Biochemist: The target is a FYVE-type domain-containing protein from Tetrapoda.

Its sequence is: MSTDRDGKKLVRSPSGLRMLPENRALGSPFCLEEPQWVPDKECPLCMHCDAKFDFITRKHHCRRCGKCFCDKCCSKKVPLPRMCFVDPVRQCAECSVISQKEMEFYDRQLKVLMNGATFYITQGSSEKSENVVCRLSNNHRFSPKPQGNLFVLLSFW

The starting minibinder is: GETERFEFDFDLTVFDGKGPRERPVRVTLDIPKDPKSPEEVEESLAKQLREIIRRARSSGSEEARLAAAAAAALISVIVAFYKLLFSPQ

This is the structural model for those sequences.
């Protein structure tokens, strides 16, 4: 299948399309392992509302916790980047709240570092100082435009 | 505590008065696998940052200084994430 130049590959599975690193050490420290899905034979009822699964009431697994729910109790599709899903995936109500909270971090703090964070560096008591734009390399996509969204004064004293 | 080693590649742009200079930098961190608190992560990474800074002062090299800057930026983001994960809301 297609392989990214930074050692990631697309994997399609019943849970969804994922972009997985080939080398764990080059992946994200925030990576969350996929749960083991509750086996179908152990899921006769929705694990939230107790609705019986049958031909009409169809079973869905939450991608974050692996439990079984009816469509009504597991209708939300929310991004889940910690499990490397490319697209938003079906999650139960409880897990959706958690995943949405995590998306705030991804959209604000991590993205700033990947686009370039500016630091002001001084060397001890020296009057010498320099601005350094630190961009966390992800792949070889666009060079993000420089942004001075974060300043950290470092002293080497 | 048990840690897992991660490598982070940075593209640094240094502005020192004569136009931008590009410097690729790699930072390696040992991150706690199952931390019991965000303070555990913060303390572990702060210790690693202090060592990175100590080596940069000892060597005096630009590369070590830039690695320390990248490590500081990275650690602040990682600690912020763990504080979010342990937040009650």
């Amino acid at each position: 299948m297609s392989t990214d130049r930074d050692g990631k590959k697309l994997v399609r599975s019943p849970s969804g399309l994922r972009m997985l690193p080939e080398n764990r050490a080059l992946g994200s420290p925030f990576c969350l392992e996929e749960p083991q899905w509750v086996p179908d034979k152990e899921c006769p009822l929705c694990m939230h509302c107790d609705a019986k699964f049958d031909f009409i009431t169809r079973k869905h697994h939450c991608r974050r916790c692996g439990k079984c729910f009816c469509d009504k109790c597991c209708s939300k599709k929310v991004p889940l980047p910690r499990m490397c899903f490319v697209d938003p995936v079906r999650q139960c109500a409880e897990c959706s709240v958690i995943s949405q909270k995590e998306m705030e971090f991804y959209d604000r703090q991590l993205k700033v570092l990947m686009n370039g964070a500016t630091f002001y560096i001084t060397q001890g008591s020296s009057e010498k100082s320099e601005n350094v734009v630190c961009r966390l390399s992800n792949n070889h996509r666009f060079s993000p435009k420089p942004q001075g969204n974060l300043f950290v004064l470092l002293s080497f004293w | 505590g048990e840690t897992e080693r991660f490598e982070f590649d940075f593209d640094l742009t240094v502005f020192d008065g004569k136009g931008p200079r590009e410097r690729p930098v790699r930072v390696t961190l040992d991150i706690p696998k199952d931390p019991k608190s965000p303070e555990e992560v913060e303390e572990s990474l702060a210790k690693q940052l202090r060592e990175i800074i100590r080596r940069a002062r000892s060597s005096g090299s630009e590369e070590a200084r830039l690695a320390a800057a990248a490590a500081a930026a990275l650690i602040s983001v990682i600690v912020a994430f763990y504080k979010l994960l342990f937040s009650p809301q």

Structural biologist: All structures and outcomes here are computed predictions, untested by experiment.

Biochemist: The first candidate changes binder Phe81 to Tyr and Leu85 to Ile. What happens?

Structural biologist: Both sit in helix 2, where Phe81 contacts target Phe30, Arg82, Phe105 and Tyr106, and Leu85 meets the same arginine. The pair is predicted to weaken binding, so the starting design remains our reference, the best so far. The candidate cannot be placed reliably on the target. The added hydroxyl or the shifted branch may fit poorly, but their effects cannot be separated.

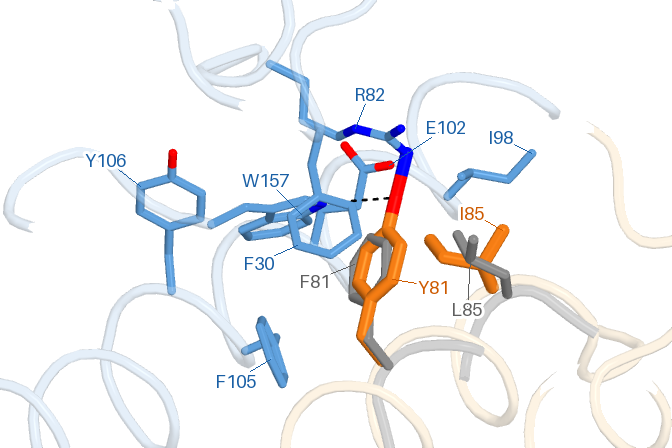
Phe81 to Tyr and Leu85 to Ile, with old side chains gray, new ones orange and target residues blue, including Phe30, Arg82 and Phe105. These views use one predicted model apiece and draw its polar contacts as dashes; some don't hold up in repeat predictions, and the text doesn't count them.

Biochemist: What about Arg57 to Lys, in the binder's helix 1?

Structural biologist: The arginine hydrogen-bonds to the target backbone at Ser155 and Phe156 and rests against Trp157. Predicted binding is about the same, and the reference stays. Lysine keeps only the tryptophan contact, suggesting that those hydrogen bonds contribute little.

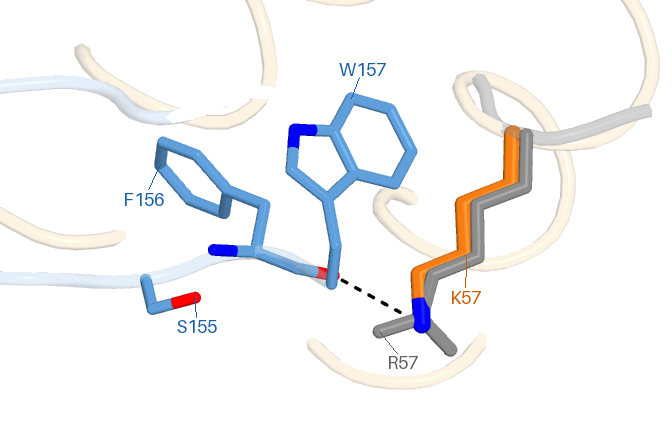
Arg57 to Lys beside target Ser155, Phe156 and Trp157.

Biochemist: And binder Ala56 to Leu together with Ala70 to Leu?

Structural biologist: Ala56, in helix 1, has no consistent target contact, while Ala70, in helix 2, grazes target Cys134. This candidate underperforms badly in silico and is dropped. It has no dependable bound arrangement. Either leucine could crowd the binder's core or the interface where only a methyl group sat before.

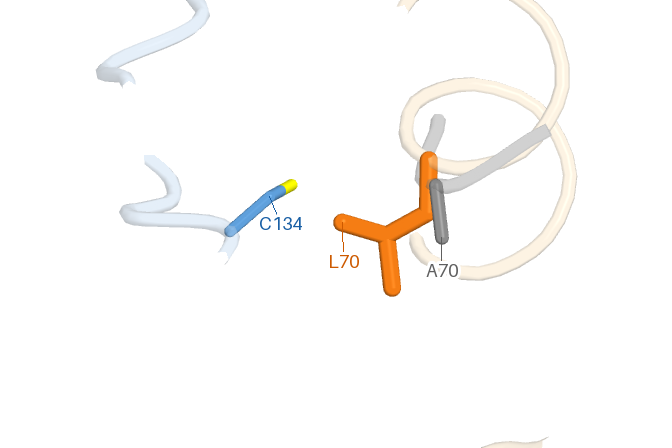
Ala70 to Leu near target Cys134, with the candidate overlaid on the reference pose.

Biochemist: How does the binder fare with Phe81 to Met and Ser87 to Gln?

Structural biologist: Phe81 lies among target Phe30, Arg82, Phe105 and Tyr106, and the binder's loop residue Ser87 brushes target Lys101. The candidate roughly ties with the reference in silico and is not kept. Methionine still reaches both phenylalanines, while glutamine finds no lasting partner. An aromatic ring seems optional at position 81.

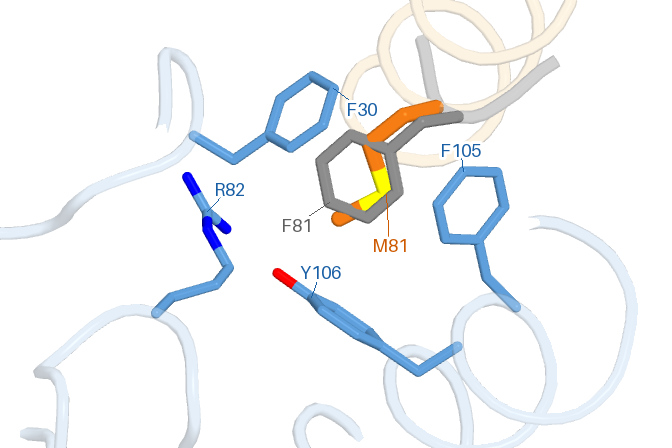
Phe81 to Met among target Phe30, Arg82, Phe105 and Tyr106.

Biochemist: What does Asp11 to Tyr do in the binder's strand 1?

Structural biologist: Asp11 pairs its backbone with that of target Arg135. Predicted binding hardly changes, so aspartate stays. Tyrosine preserves the pairing, which needs no particular side chain, and leans on target Arg135 and Ser137. That gain may be offset as binder Val14, Val77 and Leu84 lose contact with target Val132, Leu113 and Lys101, respectively.

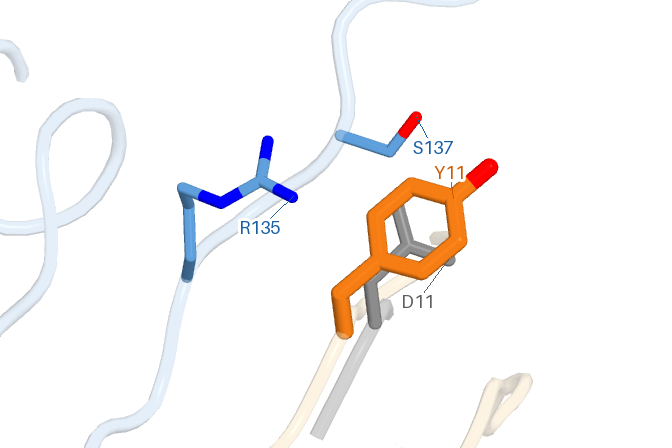
Asp11 to Tyr beside target Arg135 and Ser137.

Biochemist: And Leu12 to Lys, next along that strand?

Structural biologist: The leucine nestles against target Val132 and Cys134. Lysine is predicted to weaken binding and is set aside. No trustworthy pose emerges, but a charged group would plausibly be costly to bury against that nonpolar patch.

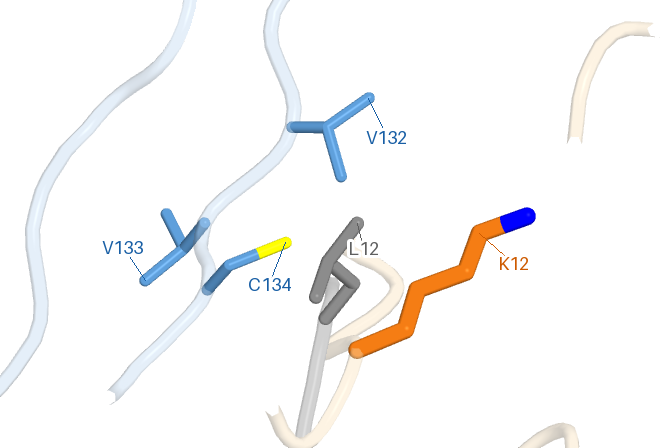
Leu12 to Lys near target Val132, Val133 and Cys134.

Biochemist: What about Leu74 to Met, in the binder's helix 2?

Structural biologist: Leu74 only skims target Leu113. This candidate outperforms the reference in silico and replaces it. Methionine reaches target Phe30 and Leu136, although binder Glu7 loses its backbone hydrogen bond to target Ala25. The longer, unbranched chain probably gets to hydrophobic surface that leucine misses.

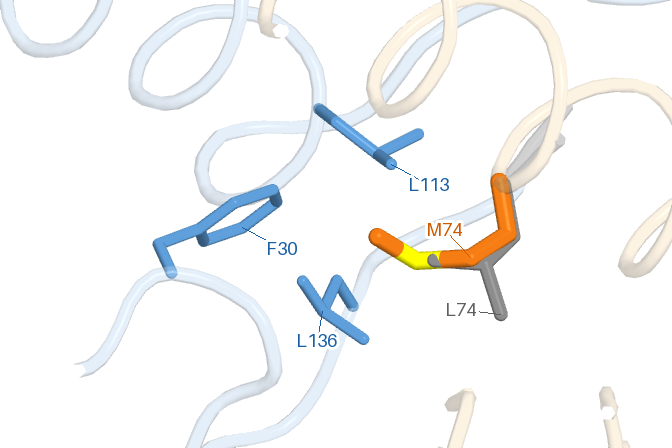
Leu74 to Met among target Phe30, Leu113 and Leu136.

Biochemist: And Ala69 to Val, on the same helix?

Structural biologist: Ala69 touches target Ile121. Valine is predicted to strengthen binding and joins Met74 in the reference. It contacts target Phe119 as well as Ile121, so its extra methyl groups likely fill a small hydrophobic gap. A salt bridge also appears between binder Asp11 and target Arg135.

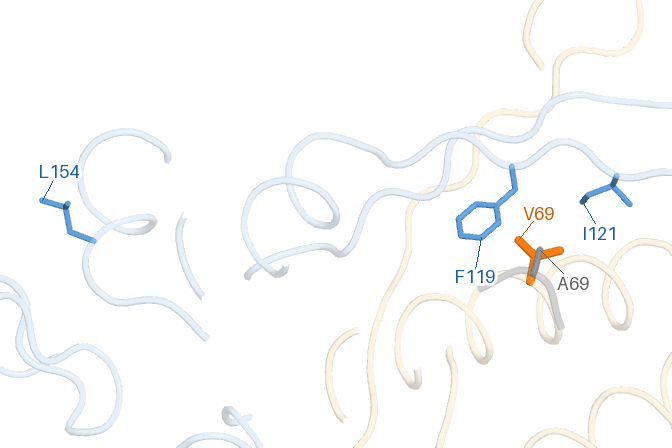
Ala69 to Val near target Phe119, Ile121 and Leu154.

Biochemist: What comes of changing binder Met74 to Gly?

Structural biologist: In the current reference, Met74 rests on target Leu136. Glycine is predicted to weaken binding greatly, so methionine stays. Only a marginal contact with target Leu113 is left here, and binder Asp11 loses its salt bridge. Glycine probably leaves a hollow and may also destabilize the helix.

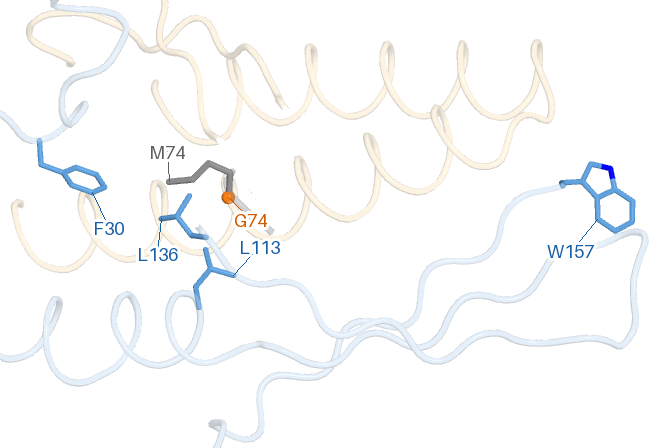
Met74 to Gly with target Phe30, Leu113, Leu136 and Trp157.

Biochemist: How about Phe6 to Tyr with Val14 to Ser, both in the binder's strand 1?

Structural biologist: Phe6 lies against target Ser28 and Pro29, while Val14 lightly brushes target Glu130, Asn131 and Val132. The pair underperforms in silico and is discarded. Tyrosine keeps the ring's partners and adds target Gly27, and serine makes the same faint contacts as valine. The contacts don't explain the decline, and neither mutation can be singled out.

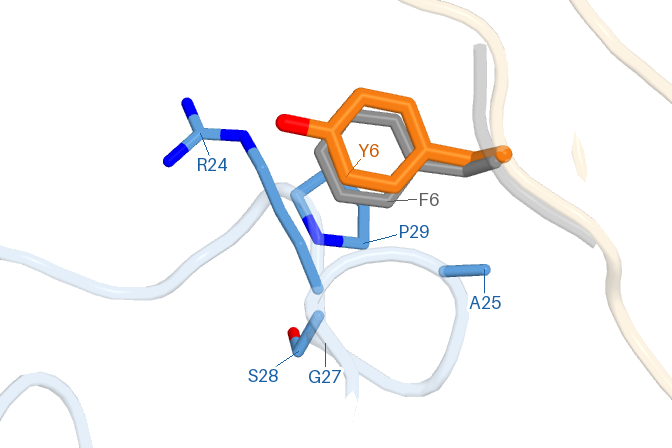
Phe6 to Tyr beside target Gly27, Ser28 and Pro29.

Biochemist: And Gln89 to Trp, at the binder's C-terminus?

Structural biologist: The glutamine touches target Ile98. The candidate comes out about level in silico, leaving the reference unchanged. Tryptophan spreads over target Val97, Ile98 and Lys101, but extra contact from a presumably mobile tail may be worth little.

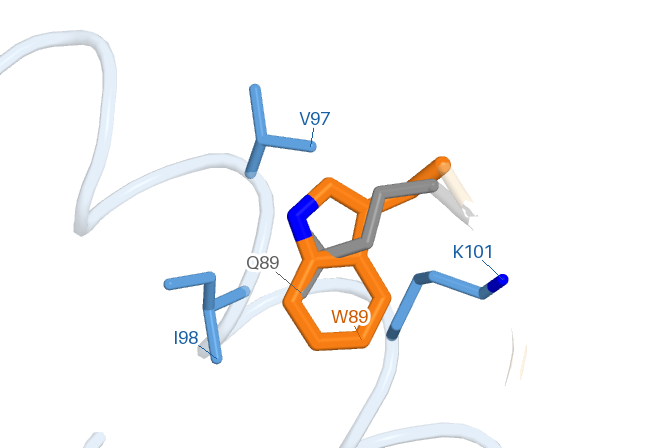
Gln89 to Trp against target Val97, Ile98 and Lys101.

Biochemist: What does binder Phe81 to Trp do?

Structural biologist: Phe81 now contacts target Phe30, Arg82 and Phe105. The mutation is predicted to weaken binding and is not carried forward. Tryptophan adds target Glu102 and Tyr106 to those partners, but binder Ile78 loses contact with target Phe30. The larger ring may disturb neighboring packing, which would also fit the earlier candidate with tyrosine here.

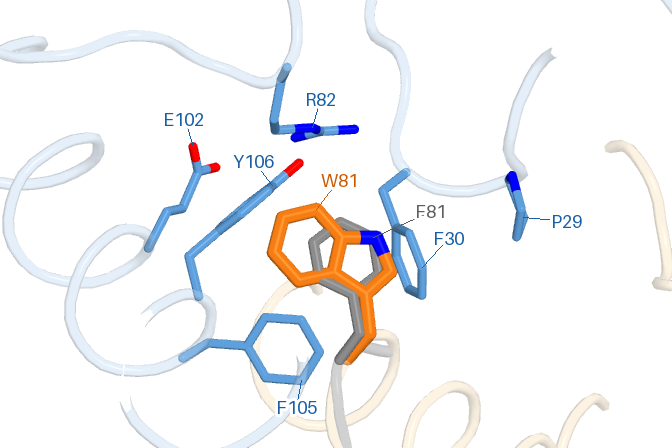
Phe81 to Trp among target Phe30, Arg82, Glu102, Phe105 and Tyr106.

Biochemist: What about Phe8 to Asp, in the binder's strand 1?

Structural biologist: Phe8 sits among target Pro29, Leu136 and Trp157. Aspartate underperforms by a wide margin in silico, so phenylalanine stays. The binder's placement becomes uncertain. Swapping a large nonpolar ring for a short, charged group likely removes packing and puts a charge in hydrophobic surroundings.

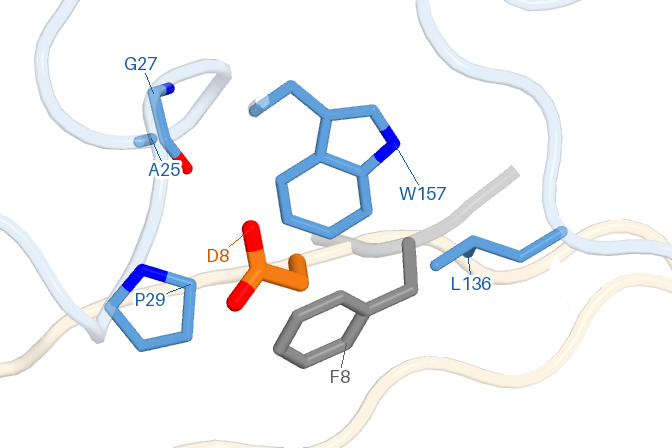
Phe8 to Asp near target Pro29, Leu136 and Trp157, with the candidate overlaid on the reference pose.

Biochemist: And binder Phe81 to Gly?

Structural biologist: That removes the ring lying against target Phe30, Arg82 and Phe105. Predicted binding is about unchanged, and the reference stands. Glycine scarcely reaches the two phenylalanines, and binder Phe8, Ile78 and Leu84 lose contact with target Leu136, Phe30 and Lys101, respectively. Meanwhile binder Phe6, Met74 and Tyr82 pick up target Ala25, Leu113 and Phe30, in that order. The interface seems to adjust to lost bulk here more easily than to added bulk.

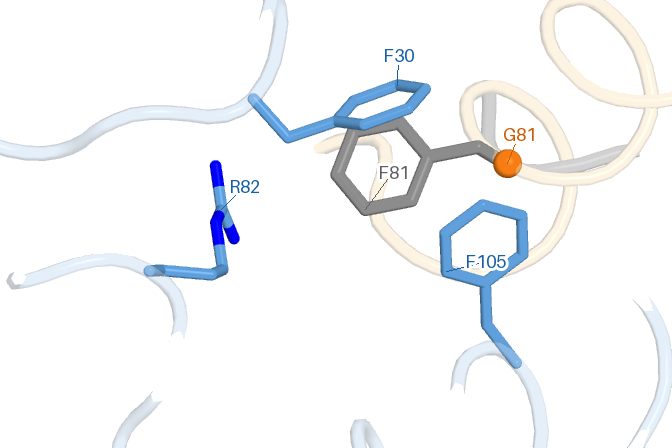
Phe81 to Gly near target Phe30, Arg82 and Phe105.

Biochemist: How does the binder fare with Leu12 to Val and Glu42 to Leu?

Structural biologist: Leu12 contacts target Val132 and Cys134, whereas Glu42, in helix 1, has no stable partner on the target. Together the mutations are predicted to strengthen binding, and both enter the reference. Valine keeps only Cys134, and the new leucine makes no regular target contact, so the contacts don't account for the gain. Valine suits strands and stays nonpolar, unlike the earlier lysine, while leucine might stabilize the binder's fold. Neither can be credited alone.

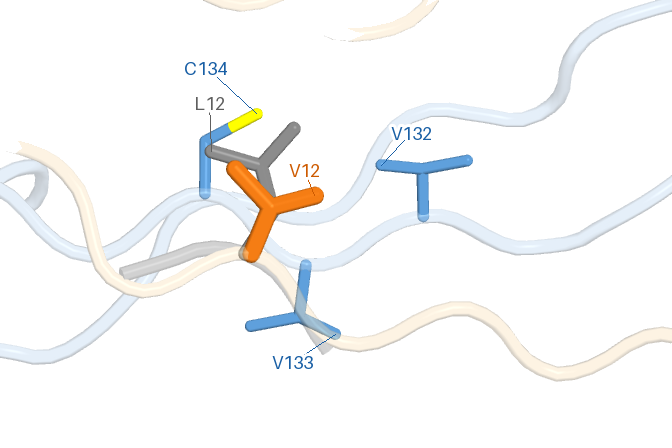
Leu12 to Val beside target Val132, Val133 and Cys134.

Biochemist: And Asp9 to His, in the binder's strand 1?

Structural biologist: Asp9 pairs with the backbone of target Ser137 and hydrogen-bonds to target Asn139. Histidine underperforms in silico and is not kept. It retains the pairing and touches target Leu26, but loses the bond to Asn139. Elsewhere, binder Glu7 and Met74 regain target Ala25 and Phe30, while binder Phe8 and Ala80 lose target Trp157 and Gln109. The compact aspartate may suit the asparagine better, though these wider shifts could also matter.

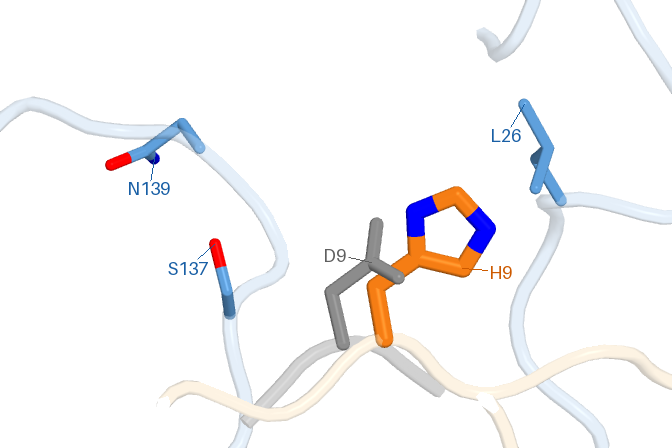
Asp9 to His near target Leu26, Ser137 and Asn139.

Biochemist: Which design ranks best overall?

Structural biologist: The one combining Leu12 to Val, Glu42 to Leu, Ala69 to Val and Leu74 to Met. It far outperforms the starting design in silico, and its interface is predicted with confidence.

Its sequence is: GETERFEFDFDVTVFDGKGPRERPVRVTLDIPKDPKSPEEVLESLAKQLREIIRRARSSGSEEARLAAVAAAAMISVIVAFYKLLFSPQ

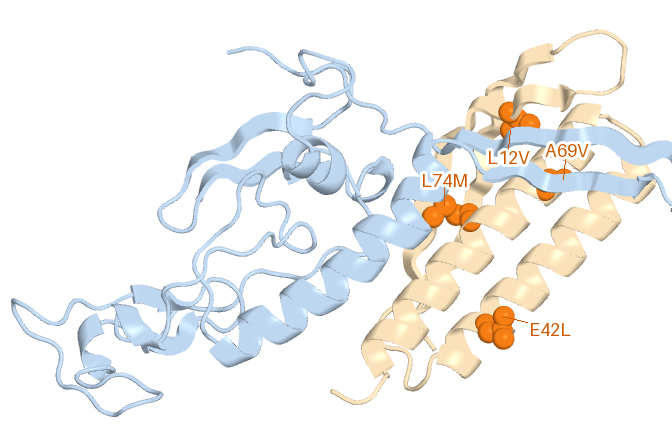
The whole final complex, with the target pale blue, the binder pale orange and side chains that differ from the start as orange spheres.

Biochemist: So what does this target want from a binder?

Structural biologist: The predictions favor a paired strand beside a hydrophobic helix. Binder Asp9, Asp11, Thr13 and Phe15 form backbone hydrogen bonds with target Ser137, Arg135, Val133 and Asn131. Along that strand, they favor a nonpolar ring at position 8 for target Pro29, Leu136 and Trp157, aspartate over histidine at 9, and a nonpolar residue at 12 for target Cys134. Binder Phe10 and Val77 also cover hydrophobic surface, though no candidate varies them.

On the binder's helix 2, the clearest predicted gains come from valine at 69, facing target Phe119 and Ile121, and methionine at 74, reaching target Leu136. Binder positions 11, 57 and 89 tolerate the substitutions tried, and 81 accepts smaller residues. The predictions argue against charge at 8 or 12, glycine at 74, rings larger than phenylalanine at 81, leucines at 56 and 70 together, and tyrosine at 6 combined with serine at 14.